Substitutions in a minibinder against shikimate kinase

The target was a bacterial shikimate kinase.

Target sequence: MRIYLIGFMCSGKSTVGSLLSRSLNIPFYDVDEEVQKREGLSIPQIFEKKGEAYFRKLEFEVLKDLSEKENVVISTGGGLGANEEALNFMKSRGTTVFIDIPFEVFLERCKDSKERPLLKRPLDEIKNLFEERRKIYSKADIKVKGEKPPEEVVKEILLSLEGNALGG

Starting minibinder: QKKSYNTLEIEYEKEVNFEEVIDFAYFVKKIFPNISLTFYRDKKGYPVVIIKGEYDKSEVLEFILENQEQFFKEYRNR

Predicted complex (target, then binder):
């Protein structure tokens, strides 16, 4: 059982991923965390020292390596989940789950993060990026409402997985 | 994505340190070298960065949103 969590930054992928992992008793991995572990560098340091092309290649390689595990919950960064090649790969290897949130919830959650300085502008350009990415994320096998408490999001995922196993 | 000549104007919340904004903008330029940068404080004192040049607007904005938090965290720990 491979479960891939995709969606926007601030959608709660890591929290939901950890709870889902405990509920299913299977390990949880975050692609960006694994990239940093492999390199011994933060992602900004990887960009600075080795460049964007290197990071994007490594990001996808880590996704592929984690996908060799038979039973796993994997979360991706917002960019990787919106990469159509990566999304198609994930759909071929397991069940993709889009944790969707309204744009207003995205703004509120990112604004409340102590570690994420909120951009005051350009809101229109950020919304356009959000909507363009939502089009790609919506190609996931399952879509759930990420604005709910994490435990309720996990319950919705589990119900949808049961339904897909019966119908799919 | 498509590259075209773009102008992206980014205004930060007041609590964001202007020196951090400037340093991050140059980090962005290191990754996207064809951009030019203009900095000022608006009338209310908010830091503003203007990014001009031939680039994919969505790609640059995405990079900013995804990397800004970690960069500021590392900057503050120097």
């Amino acid at each position: 059982m491979r479960i891939y969590l995709i969606g926007f930054m601030c959608s709660g992928k890591s929290t939901v991923g950890s709870l889902l992992s405990r509920s299913l008793n299977i390990p949880f991995y975050d692609v960006d965390e694994e990239v940093q572990k492999r390199e011994g560098l933060s992602i900004p340091q990887i960009f600075e020292k080795k460049g964007e092309a290197y990071f994007r290649k490594l990001e996808f390689e880590v996704l592929k390596d984690l996908s060799e595990k038979e039973n796993v919950v994997i979360s991706t960064g917002g960019g990787l989940g919106a990469n159509e090649e990566a999304l198609n790969f994930m759909k071929s290897r397991g069940t993709t789950v889009f944790i969707d949130i309204p744009f207003e919830v995205f703004l509120e959650r990112c604004k409340d993060s102590k570690e994420r300085p909120l951009l005051k502008r350009p809101l229109d350009e950020i919304k356009n990026l959000f909507e363009e990415r939502r089009k790609i994320y919506s190609k996931a096998d399952i879509k759930v409402k990420g604005e709910k408490p994490p435990e309720e999001v996990v319950k919705e995922i589990l119900l949808s997985l049961e339904g897909n196993a019966l119908g799919g | 994505q498509k590259k075209s000549y773009n102008t992206l104007e980014i205004e930060y919340e007041k609590e964001v340190n202007f020196e951090e904004v400037i340093d991050f903008a140059y980090f962005v330029k290191k990754i996207f070298p064809n951009i030019s940068l203009t900095f000022y404080r608006d009338k209310k004192g908010y830091p503003v960065v203007i990014i001009k040049g031939e680039y994919d607007k969505s790609e640059v904005l995405e990079f900013i949103l995804e990397n800004q938090e970690q960069f500021f965290k590392e900057y503050r720990n120097r």

All structures and effects on binding were computed with a model, not measured.

The first step, V16F, left predicted affinity about the same. In a binder loop, V16 had rested against the target's P117. The larger phenylalanine found no steady partner, and the binder's nearby E13 lost its backbone hydrogen bond and packing with target L118. The starting design remained the current lead.

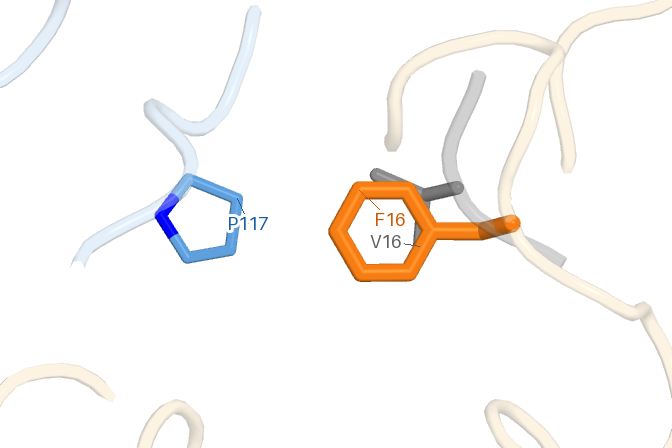
V16F beside target P117, with the old side chain in gray, the new one in orange and the target in blue. Each close-up shows one of several predicted models, with close polar atoms joined by dashes; the text follows the consensus of the predictions, so the two can differ.

Next came E11W, E66S and E74N, which together underperformed in silico and were dropped. On the binder's first strand, E11 had paired its backbone with target K120 and R121 and formed a salt bridge to R121. On its second helix, E66 had engaged target G79 and R133, while E74 hydrogen-bonded to target S42. The variant could not be placed reliably on the target, so its new contacts were unknown.

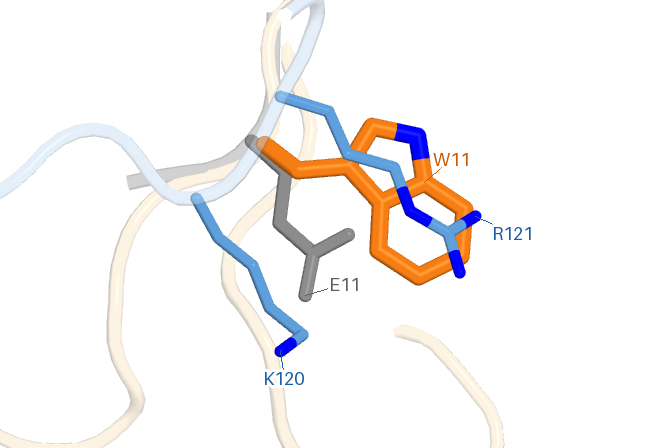
E11W with target K120 and R121.

E74F alone made no clear difference in the prediction. The binder gave up its hydrogen bond to target S42, and the new ring lay against target Q45. Either that bond mattered little or the packing made up for it. The current lead was unchanged.

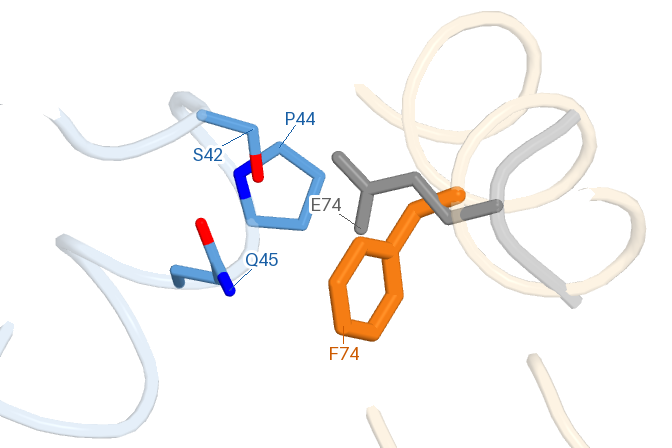
E74F with target S42, P44 and Q45.

The combination of K57N, L61H and E62D was predicted to diminish binding. Along the binder's second helix, K57 had formed a salt bridge with target E125, L61 had nestled against target E125, I126 and L129, and E62 had paired with target R133. No dependable binding position emerged, and the variant was set aside. Shortening the charge partners while putting a polar ring beside hydrophobic residues may have loosened this stretch.

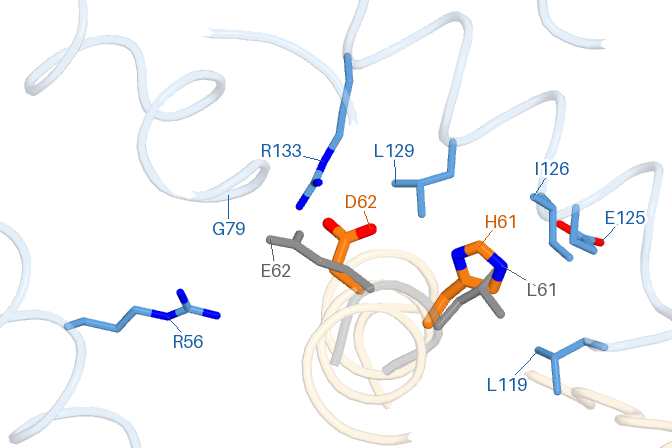
E62D and L61H, laid onto the earlier design's pose, with target residues including E125, I126, L129 and R133.

With E11A and K57Y, the design came out behind in the prediction and was not kept. The substitutions removed the binder charges that had paired with target R121 and E125, and the modelled arrangement became uncertain. Losing those salt bridges was a plausible cause, although their contributions could not be separated.

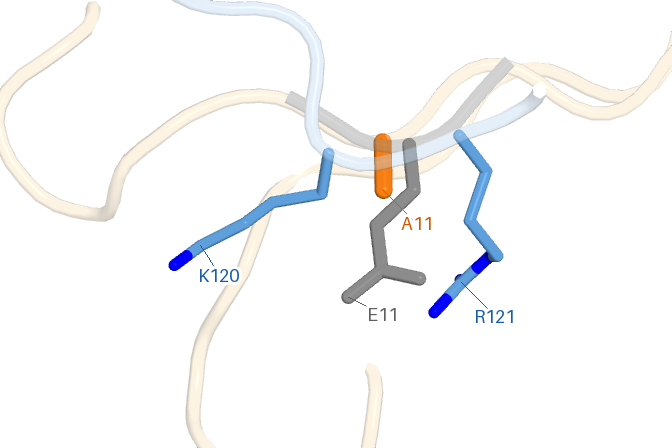
E11A with target K120 and R121.

Pairing V16F with E59R gave about the same predicted affinity as the current lead. On the second helix, binder E59 had sat near the like charge of target E52, and arginine turned that repulsion into a salt bridge. Binder F16 kept contact with target P117 this time, and E13 gained a salt bridge to target K120. However, hydrogen bonds to the target backbone at G79, L118 and R121 disappeared, perhaps offsetting the gains. Neither substitution was carried forward.

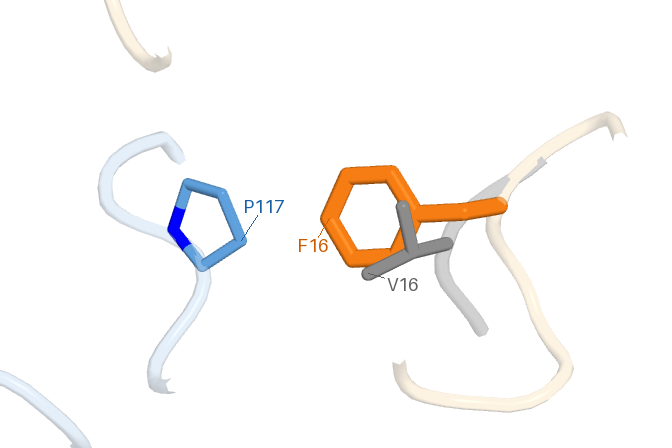
V16F with target P117.

E59P with Q70E finished roughly level in silico, so the current lead stayed. Proline removed the negative charge near target E52 without making a lasting contact, while binder E70 still touched target P44 but no longer S42. Elsewhere, the binder gained contact with target P122 and lost interactions with target F47, G79 and E115. These shifts offered no clear reason for the tie.

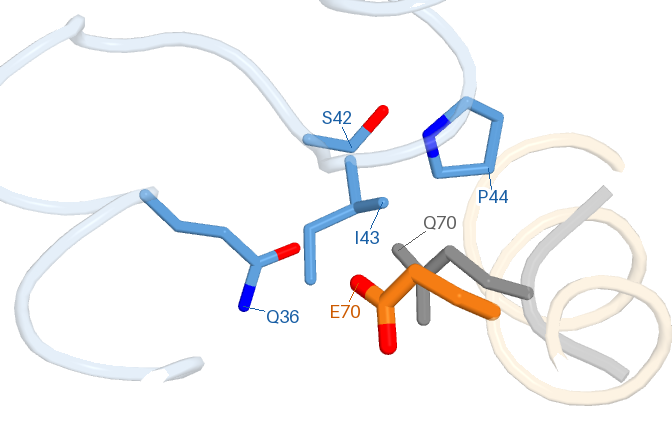
Q70E with target Q36, S42, I43 and P44.

The next step combined L8M and K30T, and predicted binding was essentially unchanged. On the first strand, methionine leaned on target P122 where leucine had met target E125. On the first helix, threonine lost the salt bridge from binder K30 to target E48, suggesting that this pairing was dispensable. The substitutions were not adopted.

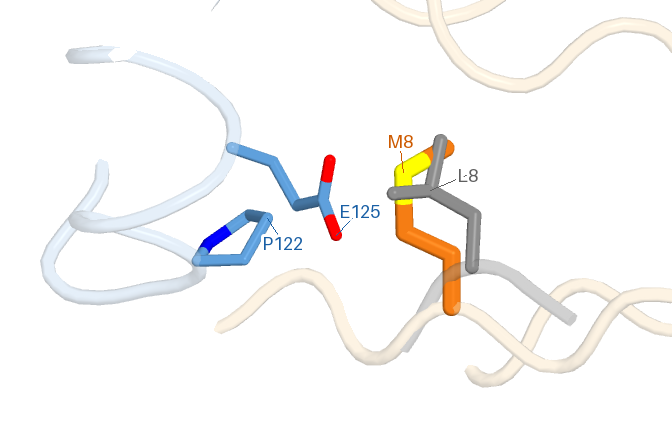
L8M with target P122 and E125.

E59R and E66L together outperformed the current lead in silico and were carried forward. Binder R59 again paired with target E52. Binder E66 had made a hydrogen bond to the target's G79 backbone and a salt bridge to its R133, whereas leucine settled against target I43, F47 and F55. Binder E62 also picked up a salt bridge to target R56, while K73 lost its bridge to target E115. Covering a hydrophobic patch with leucine was an attractive explanation, since E59R had brought no gain alongside V16F, but E66L was never tested alone.

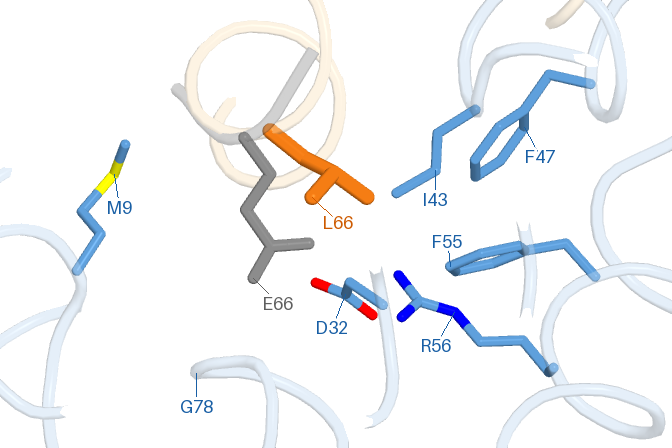
E66L with target residues including I43, F47, F55 and R56.

On that background, K57N and Q70N lowered predicted affinity and were discarded. Binder N70 preserved the contact that glutamine had made with target P44. Binder N57, shorter than lysine and uncharged, only grazed target E125 where there had been a salt bridge, and binder L8 lost hold of E125 too. The contacts pointed toward position 57, without isolating it.

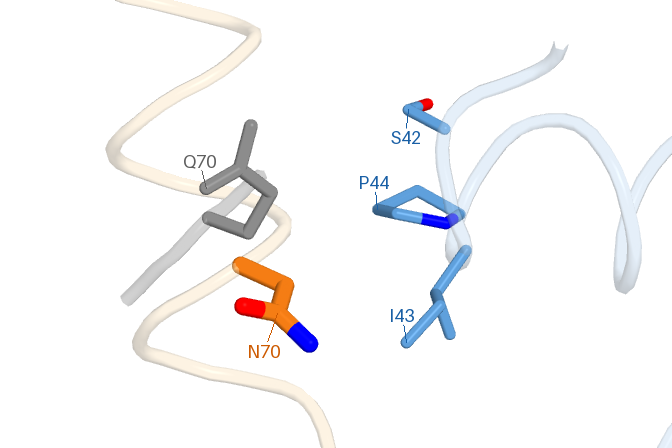
Q70N with target S42, I43 and P44.

Y12F, V16F and F71W were jointly predicted to boost binding, and this variant became the current lead. On the first strand, binder residue 12 switched from target L119 to P117. In the binder loop, F16 lay against target K114, where valine had only brushed target L118. On the second helix, W71 made fuller contact with target P44 than phenylalanine had. Aromatic rings sit well against prolines and the hydrocarbon part of lysine, so better packing may have outweighed the backbone hydrogen bonds lost at target L118 and R121.

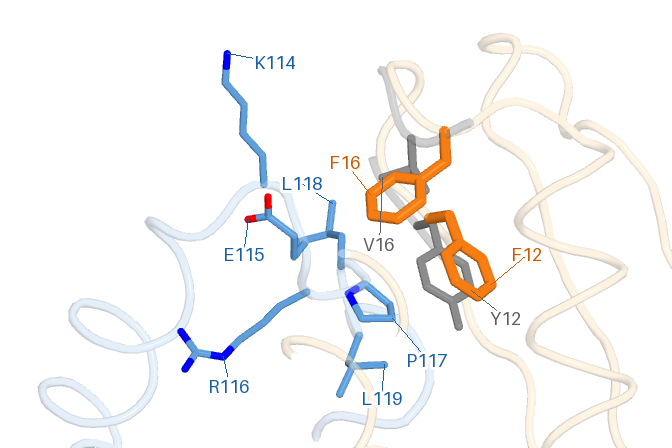
Y12F and V16F with the target stretch from K114 to L119.

After L66E and Q68M, predicted affinity was lower, and neither was retained. Back as glutamate, binder residue 66 left target I43, F47 and F55 for salt bridges with target R56 and R133, while binder E62 lost its own bridge to R56. Further along the helix, residue 68 moved from target R116 and P117 to L119. The result fitted the idea that hydrophobic cover was worth more here than charge pairing, though Q68M may have contributed.

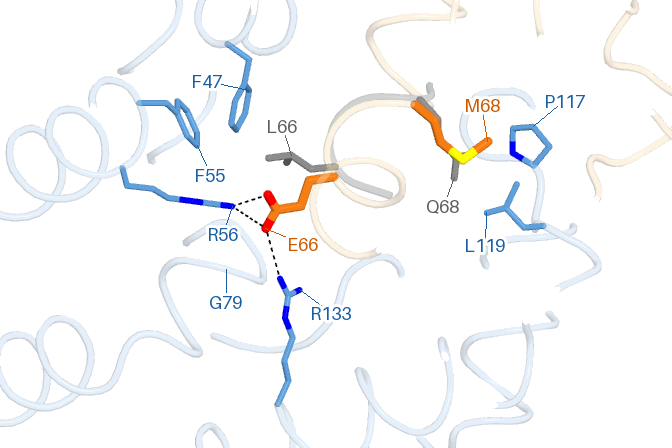
L66E and Q68M with target residues including F47, F55, R56, P117, L119 and R133.

A variant carrying E13D and Y26K came out ahead in the prediction and took over as the current lead. In the binder loop, E13 no longer had a steady partner, and aspartate only just reached target K120. Position 26, on the first helix, made no consistent contact as either tyrosine or lysine, and binder L8 slipped away from target P122. The contacts did not explain the gain.

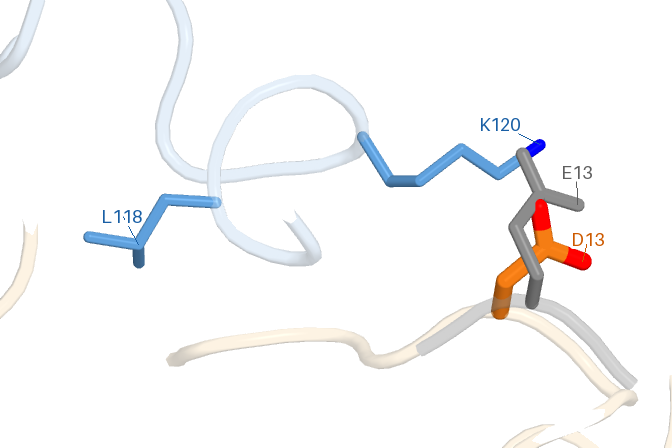
E13D with target L118 and K120.

S58Y plus W71I underperformed in silico, leaving the current lead in place. On the second helix, S58 had hydrogen-bonded to target E132, whereas tyrosine rested on target N128 and L129. Binder I71 still met target P44, though with a smaller side chain. Other contacts shifted in both directions, with more packing on target I126 but no salt bridge from binder E62 to target R56. Losing the serine's hydrogen bond or the tryptophan's broad face could have been responsible.

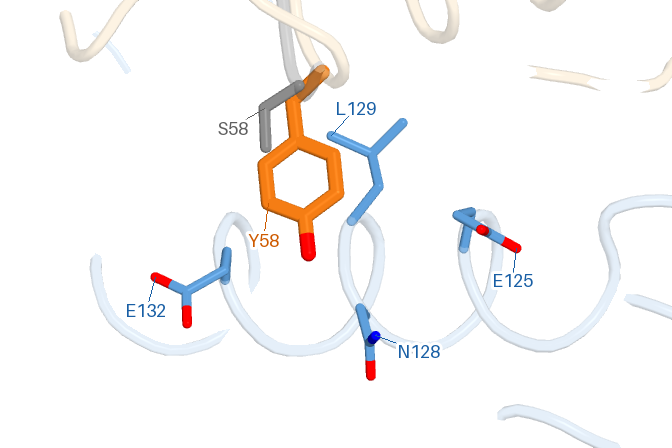
S58Y with target E125, N128, L129 and E132.

When F16E, R59Q and N77K were introduced, predicted affinity was far lower, and the set was rejected. Binder F16 had lain against target K114 and P117, while glutamate reached only P117. Binder Q59 made a hydrogen bond to target E52 in place of a salt bridge, and binder F27 lost contact with target F47. Position 77, late in the second helix, had no stable partner before or after. Reduced nonpolar packing and weaker charge pairing may have added up.

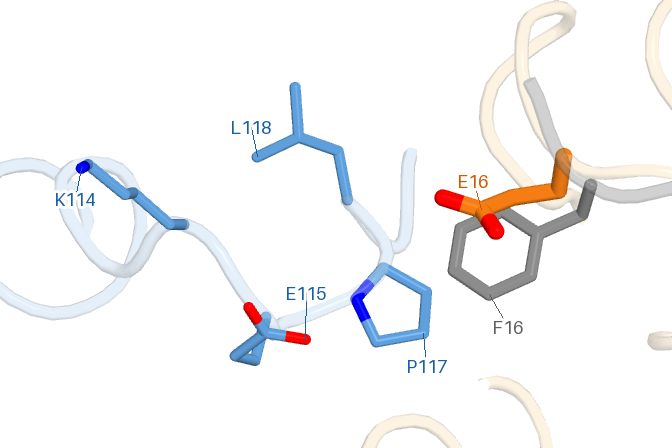
F16E with target K114, E115, P117 and L118.

The single substitution E62G was predicted to boost binding and joined the current lead. Glutamate had formed salt bridges with target R56 and R133, whereas glycine merely skimmed target L129 and R133. Meanwhile, binder L65 gained contact with target F8, and binder L8 regained target P122. Glycine usually costs a helix some stability, but removing this side chain may have let the helix seat better against the target.

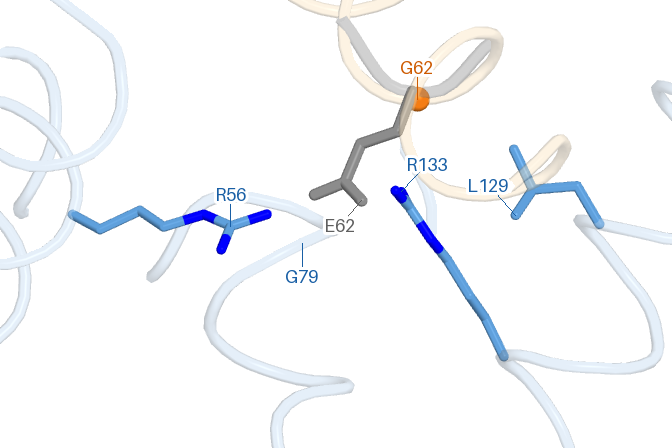
E62G with target R56, G79, L129 and R133.

F16V, F72L and R76P put the design behind in the prediction and were not taken up. Binder F16 and F72 had both pressed against target P117, and their smaller replacements made no steady contact. Binder P76 could not reproduce arginine's hydrogen bond to the target's K114 backbone and may also have disturbed the helix end. A new salt bridge from binder R78 to target E48 apparently did not compensate for these losses and others at target F8 and E115.

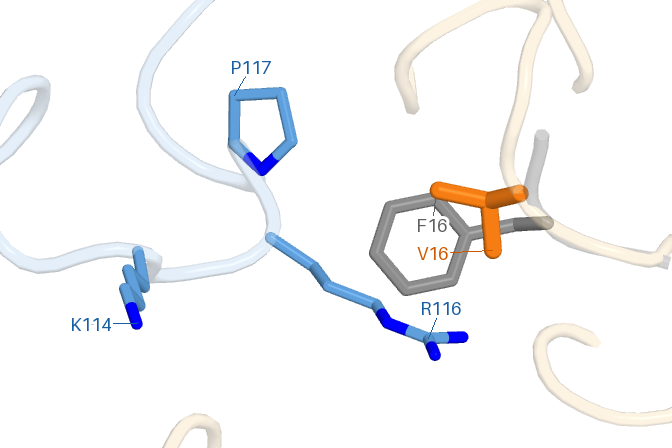
F16V with target K114, R116 and P117.

The best design overall carried Y12F, E13D, V16F, Y26K, E59R, E62G, E66L and F71W. It far outperformed the starting design in silico, and its interface was modelled with confidence.

Final sequence: QKKSYNTLEIEFDKEFNFEEVIDFAKFVKKIFPNISLTFYRDKKGYPVVIIKGEYDKSRVLGFILLNQEQWFKEYRNR

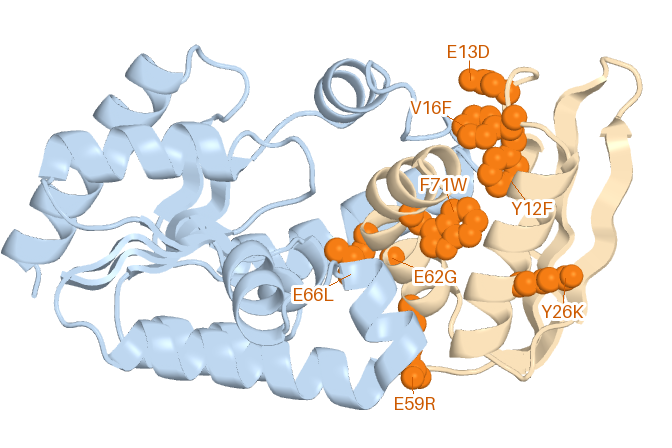
The whole final complex, with the target in pale blue, the binder in pale orange and the side chains that differ from the start as orange spheres.

Taken together, the predictions favored nonpolar cover on the target patch formed by I43, P44, F47 and F55, and on the target loop around P117. The patch suited leucine at binder position 66, surrounded by F27, I31, F63 and W71. The loop suited aromatic rings at binder positions 12, 16 and 72, although V16F alone brought no gain. Glycine was preferred to glutamate at binder position 62, the only improvement traced to a single substitution.

Around this packing, the favored designs kept complementary polar pairs: binder K57 with target E125, binder R59 with target E52, binder E9 and E11 with target R121, and binder S58 with target E132. Binder R76 also reached the target's K114 backbone. The evidence on what to avoid came from combined substitutions, but it argued against glutamate at binder positions 16 and 66, removing the charges at 11 and 57, a bulky ring at 58, proline at 76, and shrinking the aromatic side chains that faced the target's prolines.